The target was a DUF86 domain-containing protein from Alphaproteobacteria.

Target sequence: MPPEKDERAALVDMLEFVHEIRSFVQGRSRQDLDTDRALLRALERMLELVGECARRVSEGTRRAYPSIPWRAMIGMRNIIAHEYGRVDLDLVWRTAQREMPPVAEALELVVASLTPPQ

Starting binder: SREAVYEERGLLLYLMLSLLEQAERALEEGDPVAADLFAPAEDIGAAFEELEEMYREELEDYNPPEEEARIERRVEERFEELGEALAAQ

Backbone model:
């Protein structure tokens, strides 16, 4: 029996990690990934956590919010979690910089929809 | 929306190609990690097929940009070639 509150916690956590990704890339460029290993590790970790959270969201919720690229984020987590650490830097940057802002906006709506109305 | 489905479709193709190209390089180097990279590419491929089935109506009239179409062809070629090469081992 899947717990409903576990899914809400996953969505709240997911939004927080997406916000962290946006913070990490602010004022940075793709080229920074070539030389700033701490930035790269932070982005990889946050993207992995986003995908892990996405895995815990029910299929029903995922279908209800198709503007969030659930499958792609789970796939990105699988790439990052691969033991050999061979991560395409262009892929990391595109995901962090291009994909995460609209995901954050969509997640705010999802989380708000789970809050009881006044 | 249709745009969100189109965007995820392209991203799934990009993810598959990234893994398949890494698997190809590993295979050329004799690195046994090639099979470990191919398996997650297959999992993403299953997710891609699921997306296409779920959104068949939205995708019926979709004409992907040339770059995405090129990536899709490369993904298909890489799956076939690497699948055969890894099965031969």

All structures and binding effects described here were computed, and only experiments could confirm them.

## Trial 1: L11W+M54E

L11W+M54E had a large positive predicted effect relative to the starting binder. On binder helix 1, L11 had rested against target A72 and E99. Tryptophan kept those contacts and also reached P69, M73, T95 and M100, suggesting that its broad ring filled a recess too large for leucine. On helix 2, M54 had only grazed the target, whereas glutamate formed salt bridges with target R63 and R71. Either substitution could have supplied the gain, and both were carried forward in the new parent.

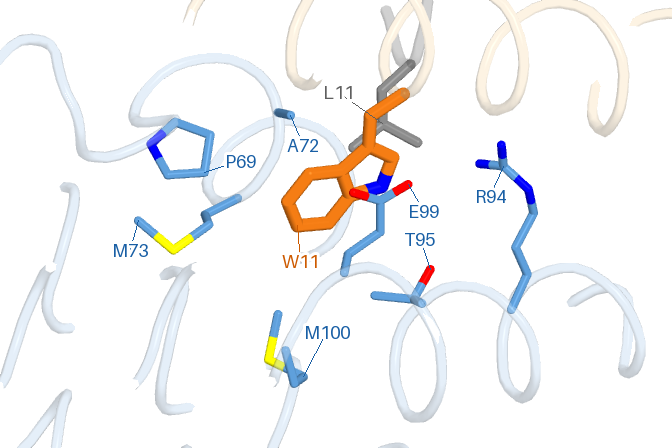
L11W among target P69, A72, M73, T95, E99 and M100, with the old side chain gray, the new one orange and target residues blue. These views use one predicted model apiece and draw its polar contacts as dashes; the text goes by what most predictions agree on, which may be fewer bonds.

## Trial 2: Y14S+D36E

The predicted effect of Y14S+D36E was neutral, so the parent stayed. Serine gave up the helix 1 tyrosine's packing against target L91 and R94, and glutamate at helix 2 position 36 lost a marginal contact with target H82. The aromatic ring at position 14 appeared dispensable despite lying in the interface.

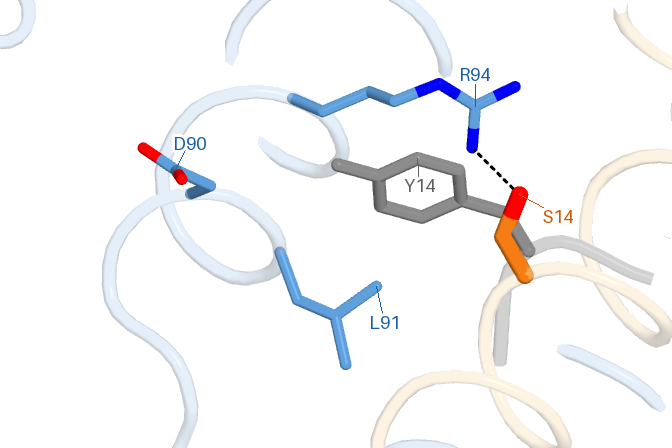
Y14S beside target D90, L91 and R94.

## Trial 3: S18T+E54G

For S18T+E54G, the predicted effect was strongly negative. In the parent, binder S18 hydrogen-bonded to target D88, and binder E54 paired with target R63 and R71. Glycine removed that charge and may have loosened helix 2, while threonine added a branch close to the helix 1 backbone. The variant could not be placed reliably on the target, leaving these explanations tentative.

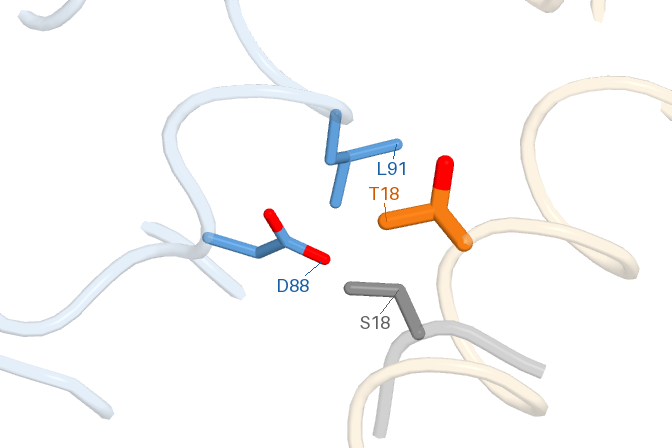
S18T near target D88 and L91, with the variant laid onto the parent's pose.

## Trial 4: L37M+A47D

L37M+A47D gave a positive predicted effect and became the parent. Both substitutions lay on helix 2. L37 had brushed target E83, and methionine found no stable partner. Aspartate at position 47 lay against target R71, as alanine had, and binder E7 gained packing with target E99. An acid near R71 was chemically reasonable, but no new salt bridge appeared, and the contacts did not clearly explain the improvement.

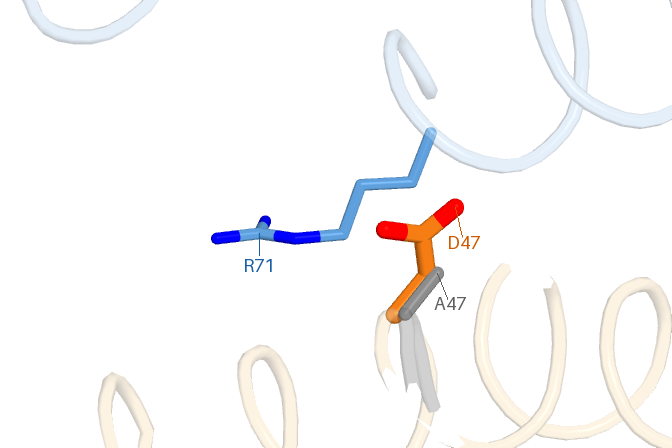
A47D next to target R71.

## Trial 5: Q22F+E50Q

With Q22F+E50Q, the predicted effect was negative. Q22 on helix 1 had skimmed target E83, R86 and D88, and phenylalanine only grazed R86. On helix 2, glutamine replaced E50's salt bridge and packing against target R71 with a hydrogen bond. The cost could have come from a poorly buried ring beside a charged surface, from the lost charge pair, or from both.

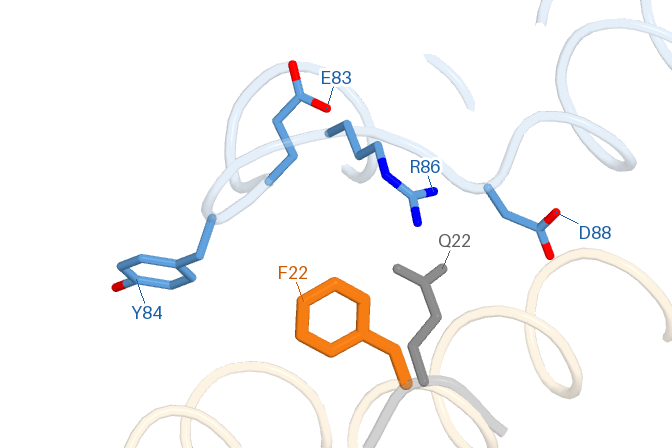
Q22F with target E83, Y84, R86 and D88.

## Trial 6: L15K+I44V

A large negative predicted effect followed L15K+I44V. Binder L15 had nestled among target A72, G75, M76, I79 and L91, with binder I44 covering G75 and I79 from helix 2. No dependable model of the complex emerged. Lysine would probably bury a charge in this nonpolar patch, and the shorter valine might cover less of it.

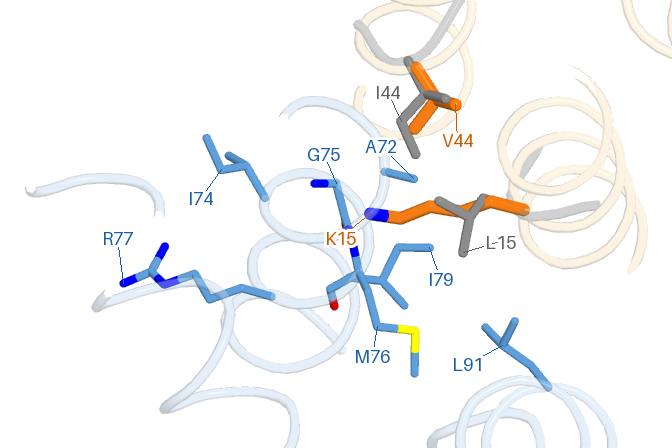
L15K+I44V laid onto the parent's pose, near target A72, G75, M76, I79 and L91.

## Trial 7: L12F+S18T

L12F+S18T was strongly negative in its predicted effect. Phenylalanine at helix 1 position 12 met target R71 and A72, as leucine had, but binder L51 lost its packing against R71, possibly because the ring crowded that area. Threonine traded S18's hydrogen bond to target D88 for contact with target L91. S18T had also been part of the poor result in trial 3, though neither trial isolated it.

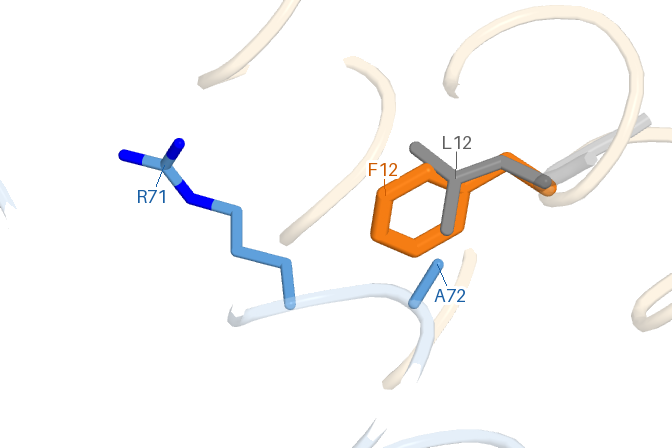
L12F beside target R71 and A72.

## Trial 8: E7R+D36P

E7R+D36P had essentially no predicted effect and was not kept. E7 on helix 1 had formed a salt bridge with target R98 while sitting near the like-charged target E99. Arginine dropped both interactions and lay against target P102, so lost attraction may have balanced relieved repulsion. Proline at position 36 met target Y84, and binder Q22 and A26 engaged target R86, without any net benefit.

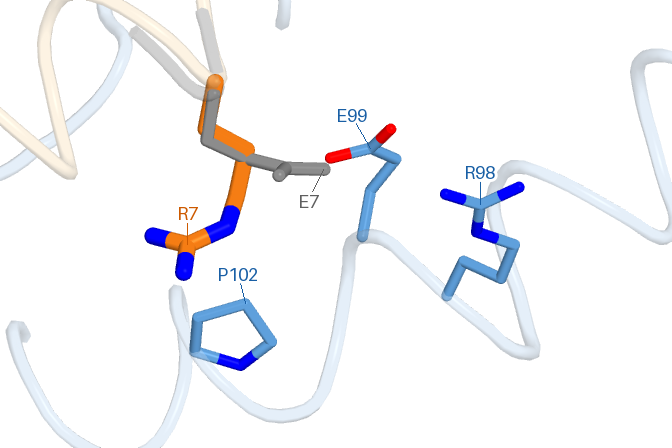
E7R with target R98, E99 and P102.

## Trial 9: Y14R+L51F

The predicted effect of Y14R+L51F was neutral, leaving the parent in place. Arginine at position 14 lost contact with target L91 but stayed against target R94 despite their shared charge, again suggesting a tolerant position. On helix 2, phenylalanine preserved L51's packing against target R71. Binder Y55 gained contact with target P66, while binder E50 lost its salt bridge to R71.

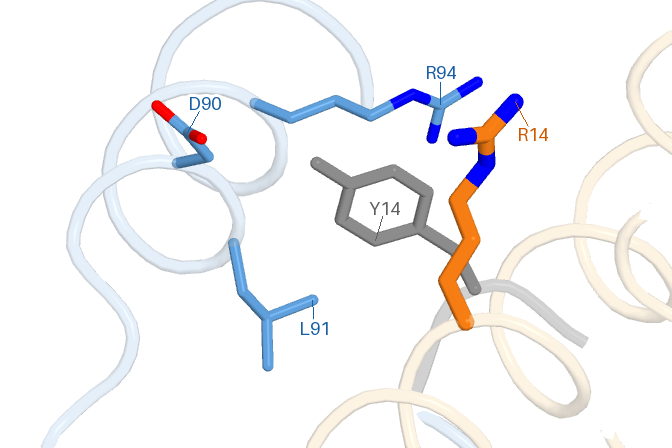
Y14R near target D90, L91 and R94.

## Trial 10: S1H+E8W

S1H+E8W produced a large negative predicted effect. E8 on helix 1 had hydrogen-bonded to the backbone of target R71 and A72, near the start of a helix, where exposed amide groups suit a carboxylate. Tryptophan packed against target S67 and P69 but did not replace those bonds. At the binder's N-terminus, histidine lost S1's backbone hydrogen bond to S67. The binder shifted on the target, consistent with the loss of a polar anchor.

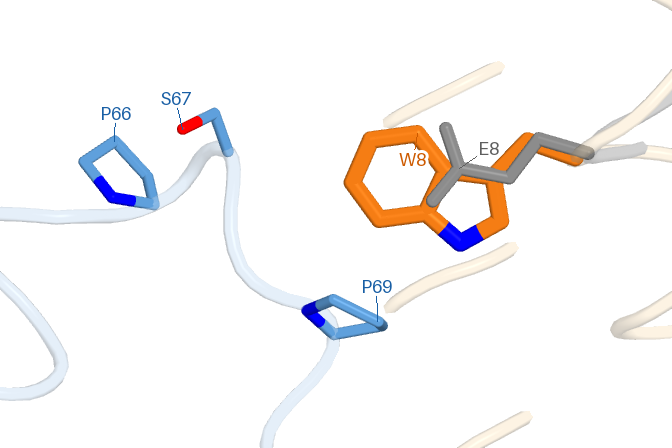
E8W near target P66, S67 and P69, with the parent laid onto the new pose.

## Trial 11: I44M+E54W

For I44M+E54W, the predicted effect was sharply negative. The binder moved, and position 44 left target G75 and I79 for R71 and A72. Tryptophan at position 54 made no lasting contact where glutamate had paired with target R71. Together with trial 3, this suggested that the acid mattered, although the flexible methionine may also have fitted less well than isoleucine.

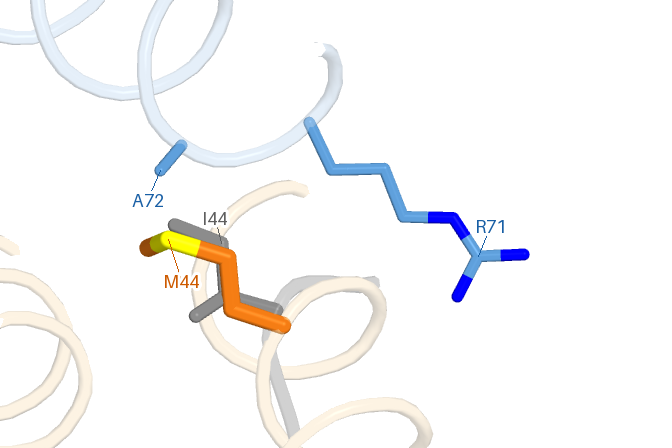
I44M beside target R71 and A72, with the parent laid onto the new pose.

## Trial 12: L12W+L51Y

L12W+L51Y had a strongly negative predicted effect. Both binder leucines had lain against target R71, and neither aromatic replacement held that contact. In a displaced pose, W12 met target P69 and A72, while Y51 had no steady partner. The space around R71 may have been too tight for these larger side chains together.

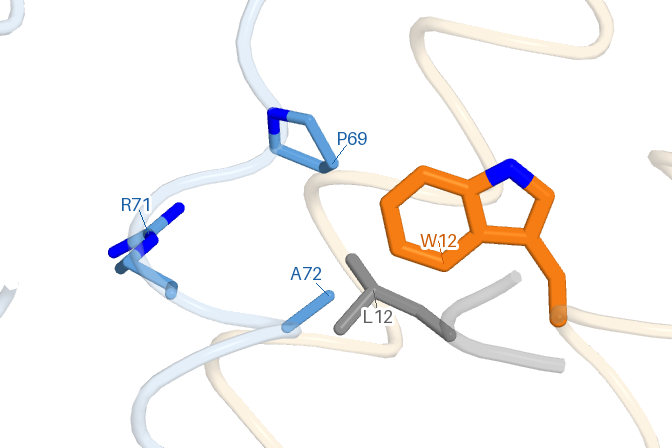
L12W with target P69, R71 and A72.

## Trial 13: L12V+L51H

The predicted effect of L12V+L51H was large and negative. Valine scarcely reached target A72, histidine only brushed target R71, and binder S18 lost its hydrogen bond to target D88. A shorter residue paired with a more polar one apparently could not reproduce the leucines' packing around the arginine.

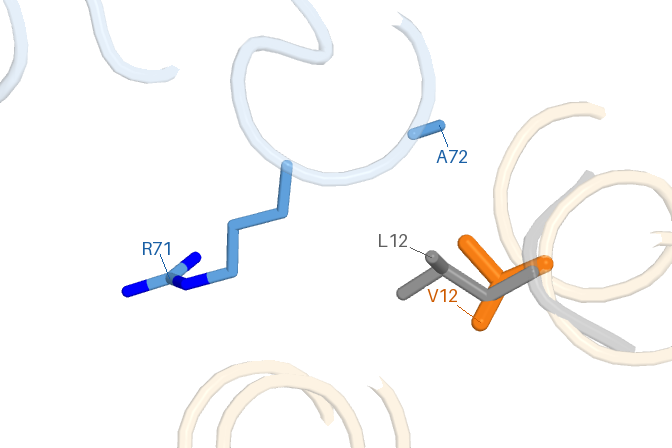
L12V next to target R71 and A72.

## Trial 14: E8L+L15Y

E8L+L15Y brought a strongly negative predicted effect, and the variant's placement was too uncertain for its contacts to be read. A leucine side chain could not supply E8's hydrogen bonds to the backbone of target R71 and A72. Tyrosine may also have been too bulky or polar for L15's site around target G75, M76 and I79.

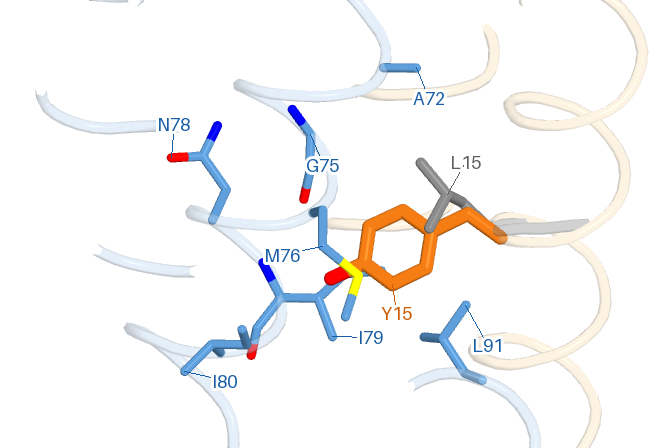
L15Y laid onto the parent's pose, among target A72, G75, M76, I79 and L91.

## Trial 15: L12A+Y14R

With L12A+Y14R, the predicted effect was negative. Alanine lost L12's packing against target R71 and A72, arginine at position 14 sat near the like-charged target R94, and the binder shifted. Because Y14R had been tolerated alongside L51F, shortening L12 seemed the likelier cause, though it was not tested alone.

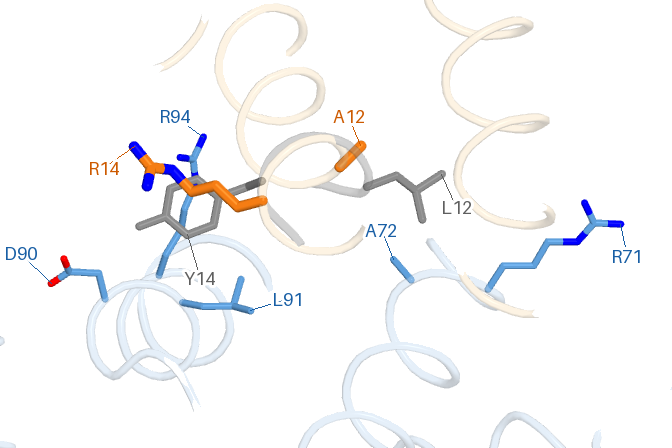
L12A+Y14R with target R71, A72, D90, L91 and R94.

## Trial 16: E7S+L51E

A large negative predicted effect came with E7S+L51E. Serine gave up E7's salt bridge to target R98. Glutamate at position 51 formed a salt bridge with target R71, as did binder E8, but binder E50 lost its own. Packing also disappeared between binder E8 and target A72, and between binder I44 and target I79. Another acid around R71 may have competed with existing partners while removing useful nonpolar surface.

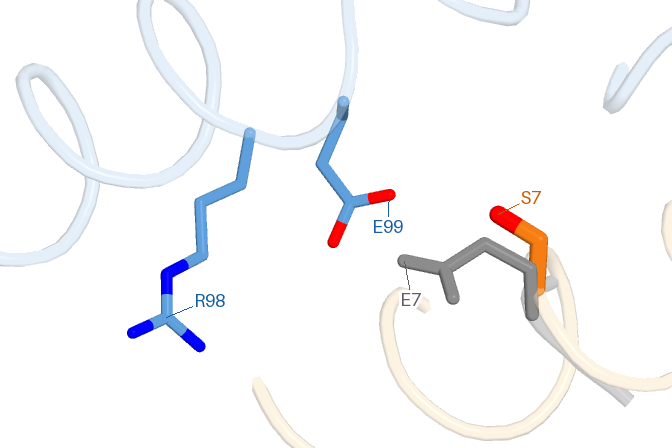
E7S beside target R98 and E99.

## Trial 17: L15D+I44V

L15D+I44V was strongly negative in its predicted effect and yielded no trustworthy pose. Aspartate, like lysine in trial 6, would bring a charge into the nonpolar patch around target M76, I79 and L91. The pair of results suggested that neither charge suited position 15, but both variants carried I44V, whose share remained unknown.

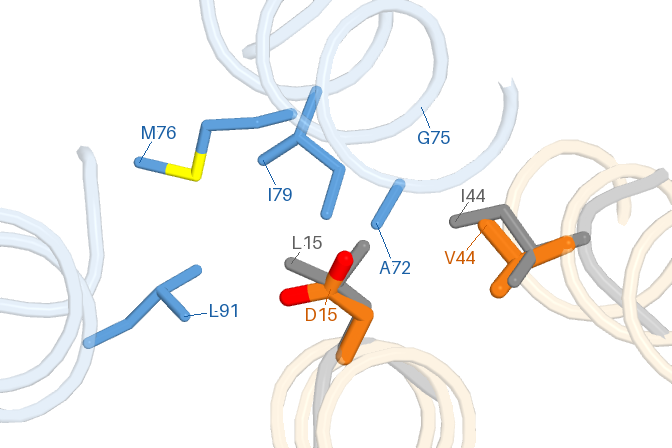
L15D+I44V laid onto the parent's pose, near target A72, G75, M76, I79 and L91.

## Trial 18: E7R+P40L

The predicted effect of E7R+P40L was positive, and the variant became the parent. R7 again left target R98 and E99 for P102. P40 on helix 2 had made no stable contact, whereas leucine packed against target N78 and I79. Binder E29 and D31 also gained salt bridges with target R86, and binder M37 settled against it. The contrast with the neutral E7R+D36P hinted that leucine helped by extending the nonpolar surface or regularizing the helix, but neither substitution was tested alone.

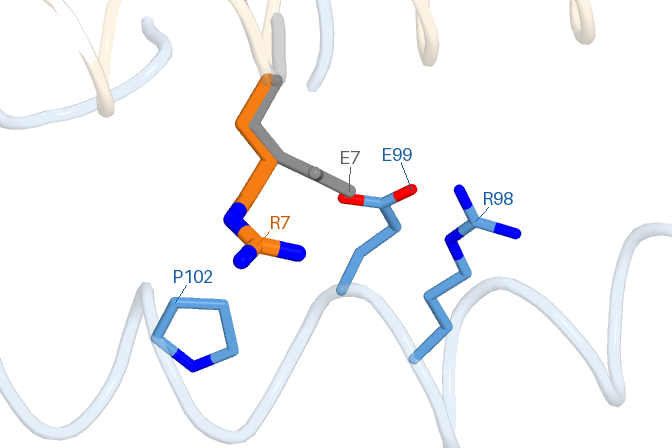
E7R near target R98, E99 and P102.

## Trial 19: E29Q+E50Q

E29Q+E50Q had a negligible predicted effect and was not carried forward. Glutamine at the end of helix 1 lost E29's salt bridge to target R86, and binder D31 and M37 also let go of that arginine. Q50 kept hold of target R71 through a hydrogen bond and packing. Neither the R86 contacts nor the charge at position 50 seemed essential, which made Q22F the likelier liability in trial 5.

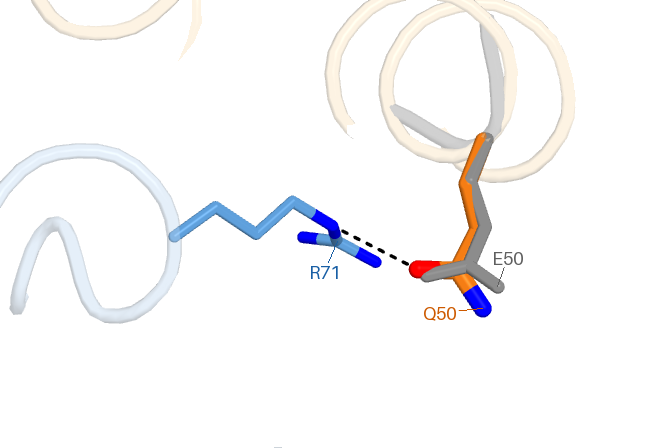
E50Q beside target R71.

## The final design

The best design came from trial 18 and carried E7R+L11W+L37M+P40L+A47D+M54E. The combined predicted effect was strongly positive relative to the starting binder, and the interface was modelled with confidence.

Final sequence: SREAVYRERGWLLYLMLSLLEQAERALEEGDPVAADMFALAEDIGADFEELEEEYREELEDYNPPEEEARIERRVEERFEELGEALAAQ

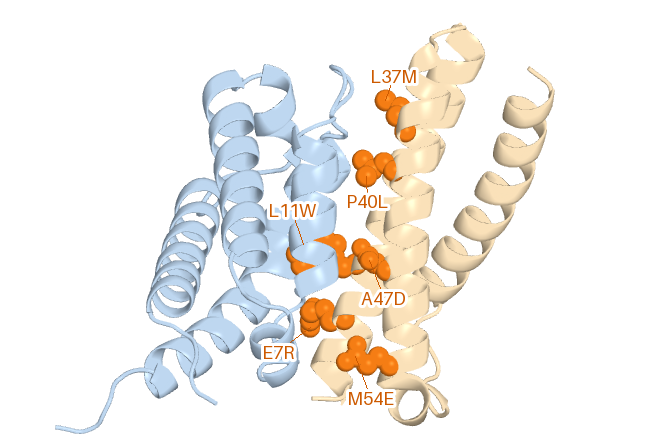
The final complex, with the target pale blue, the binder pale orange and the side chains that differ from the start as orange spheres.

## What the target wanted from a binder

The predictions favored a nonpolar core on binder helix 1: tryptophan at 11 among target P69, M73 and M100, leucine at 12 against target R71 and A72, and leucine at 15 on the patch around target M76, I79 and L91. Binder L40 and I44 extended that core from helix 2 over target I79.

The favored polar anchors were binder E8, bonded to the backbone of target R71 and A72, and binder S18, bonded to target D88. Around R71, the best models combined nonpolar packing from binder position 51 with an acid at 54. Binder positions 7, 14, 29, 36 and 50 each tolerated change in at least one pairing.

The predictions argued against charge or a bulky ring at 15, larger or smaller residues at 12, polar residues at 51, and loss of the acids at 8 and 54. Extra salt bridges did not by themselves signal better predicted binding. Since every trial paired two substitutions, these preferences for individual positions remained inferences.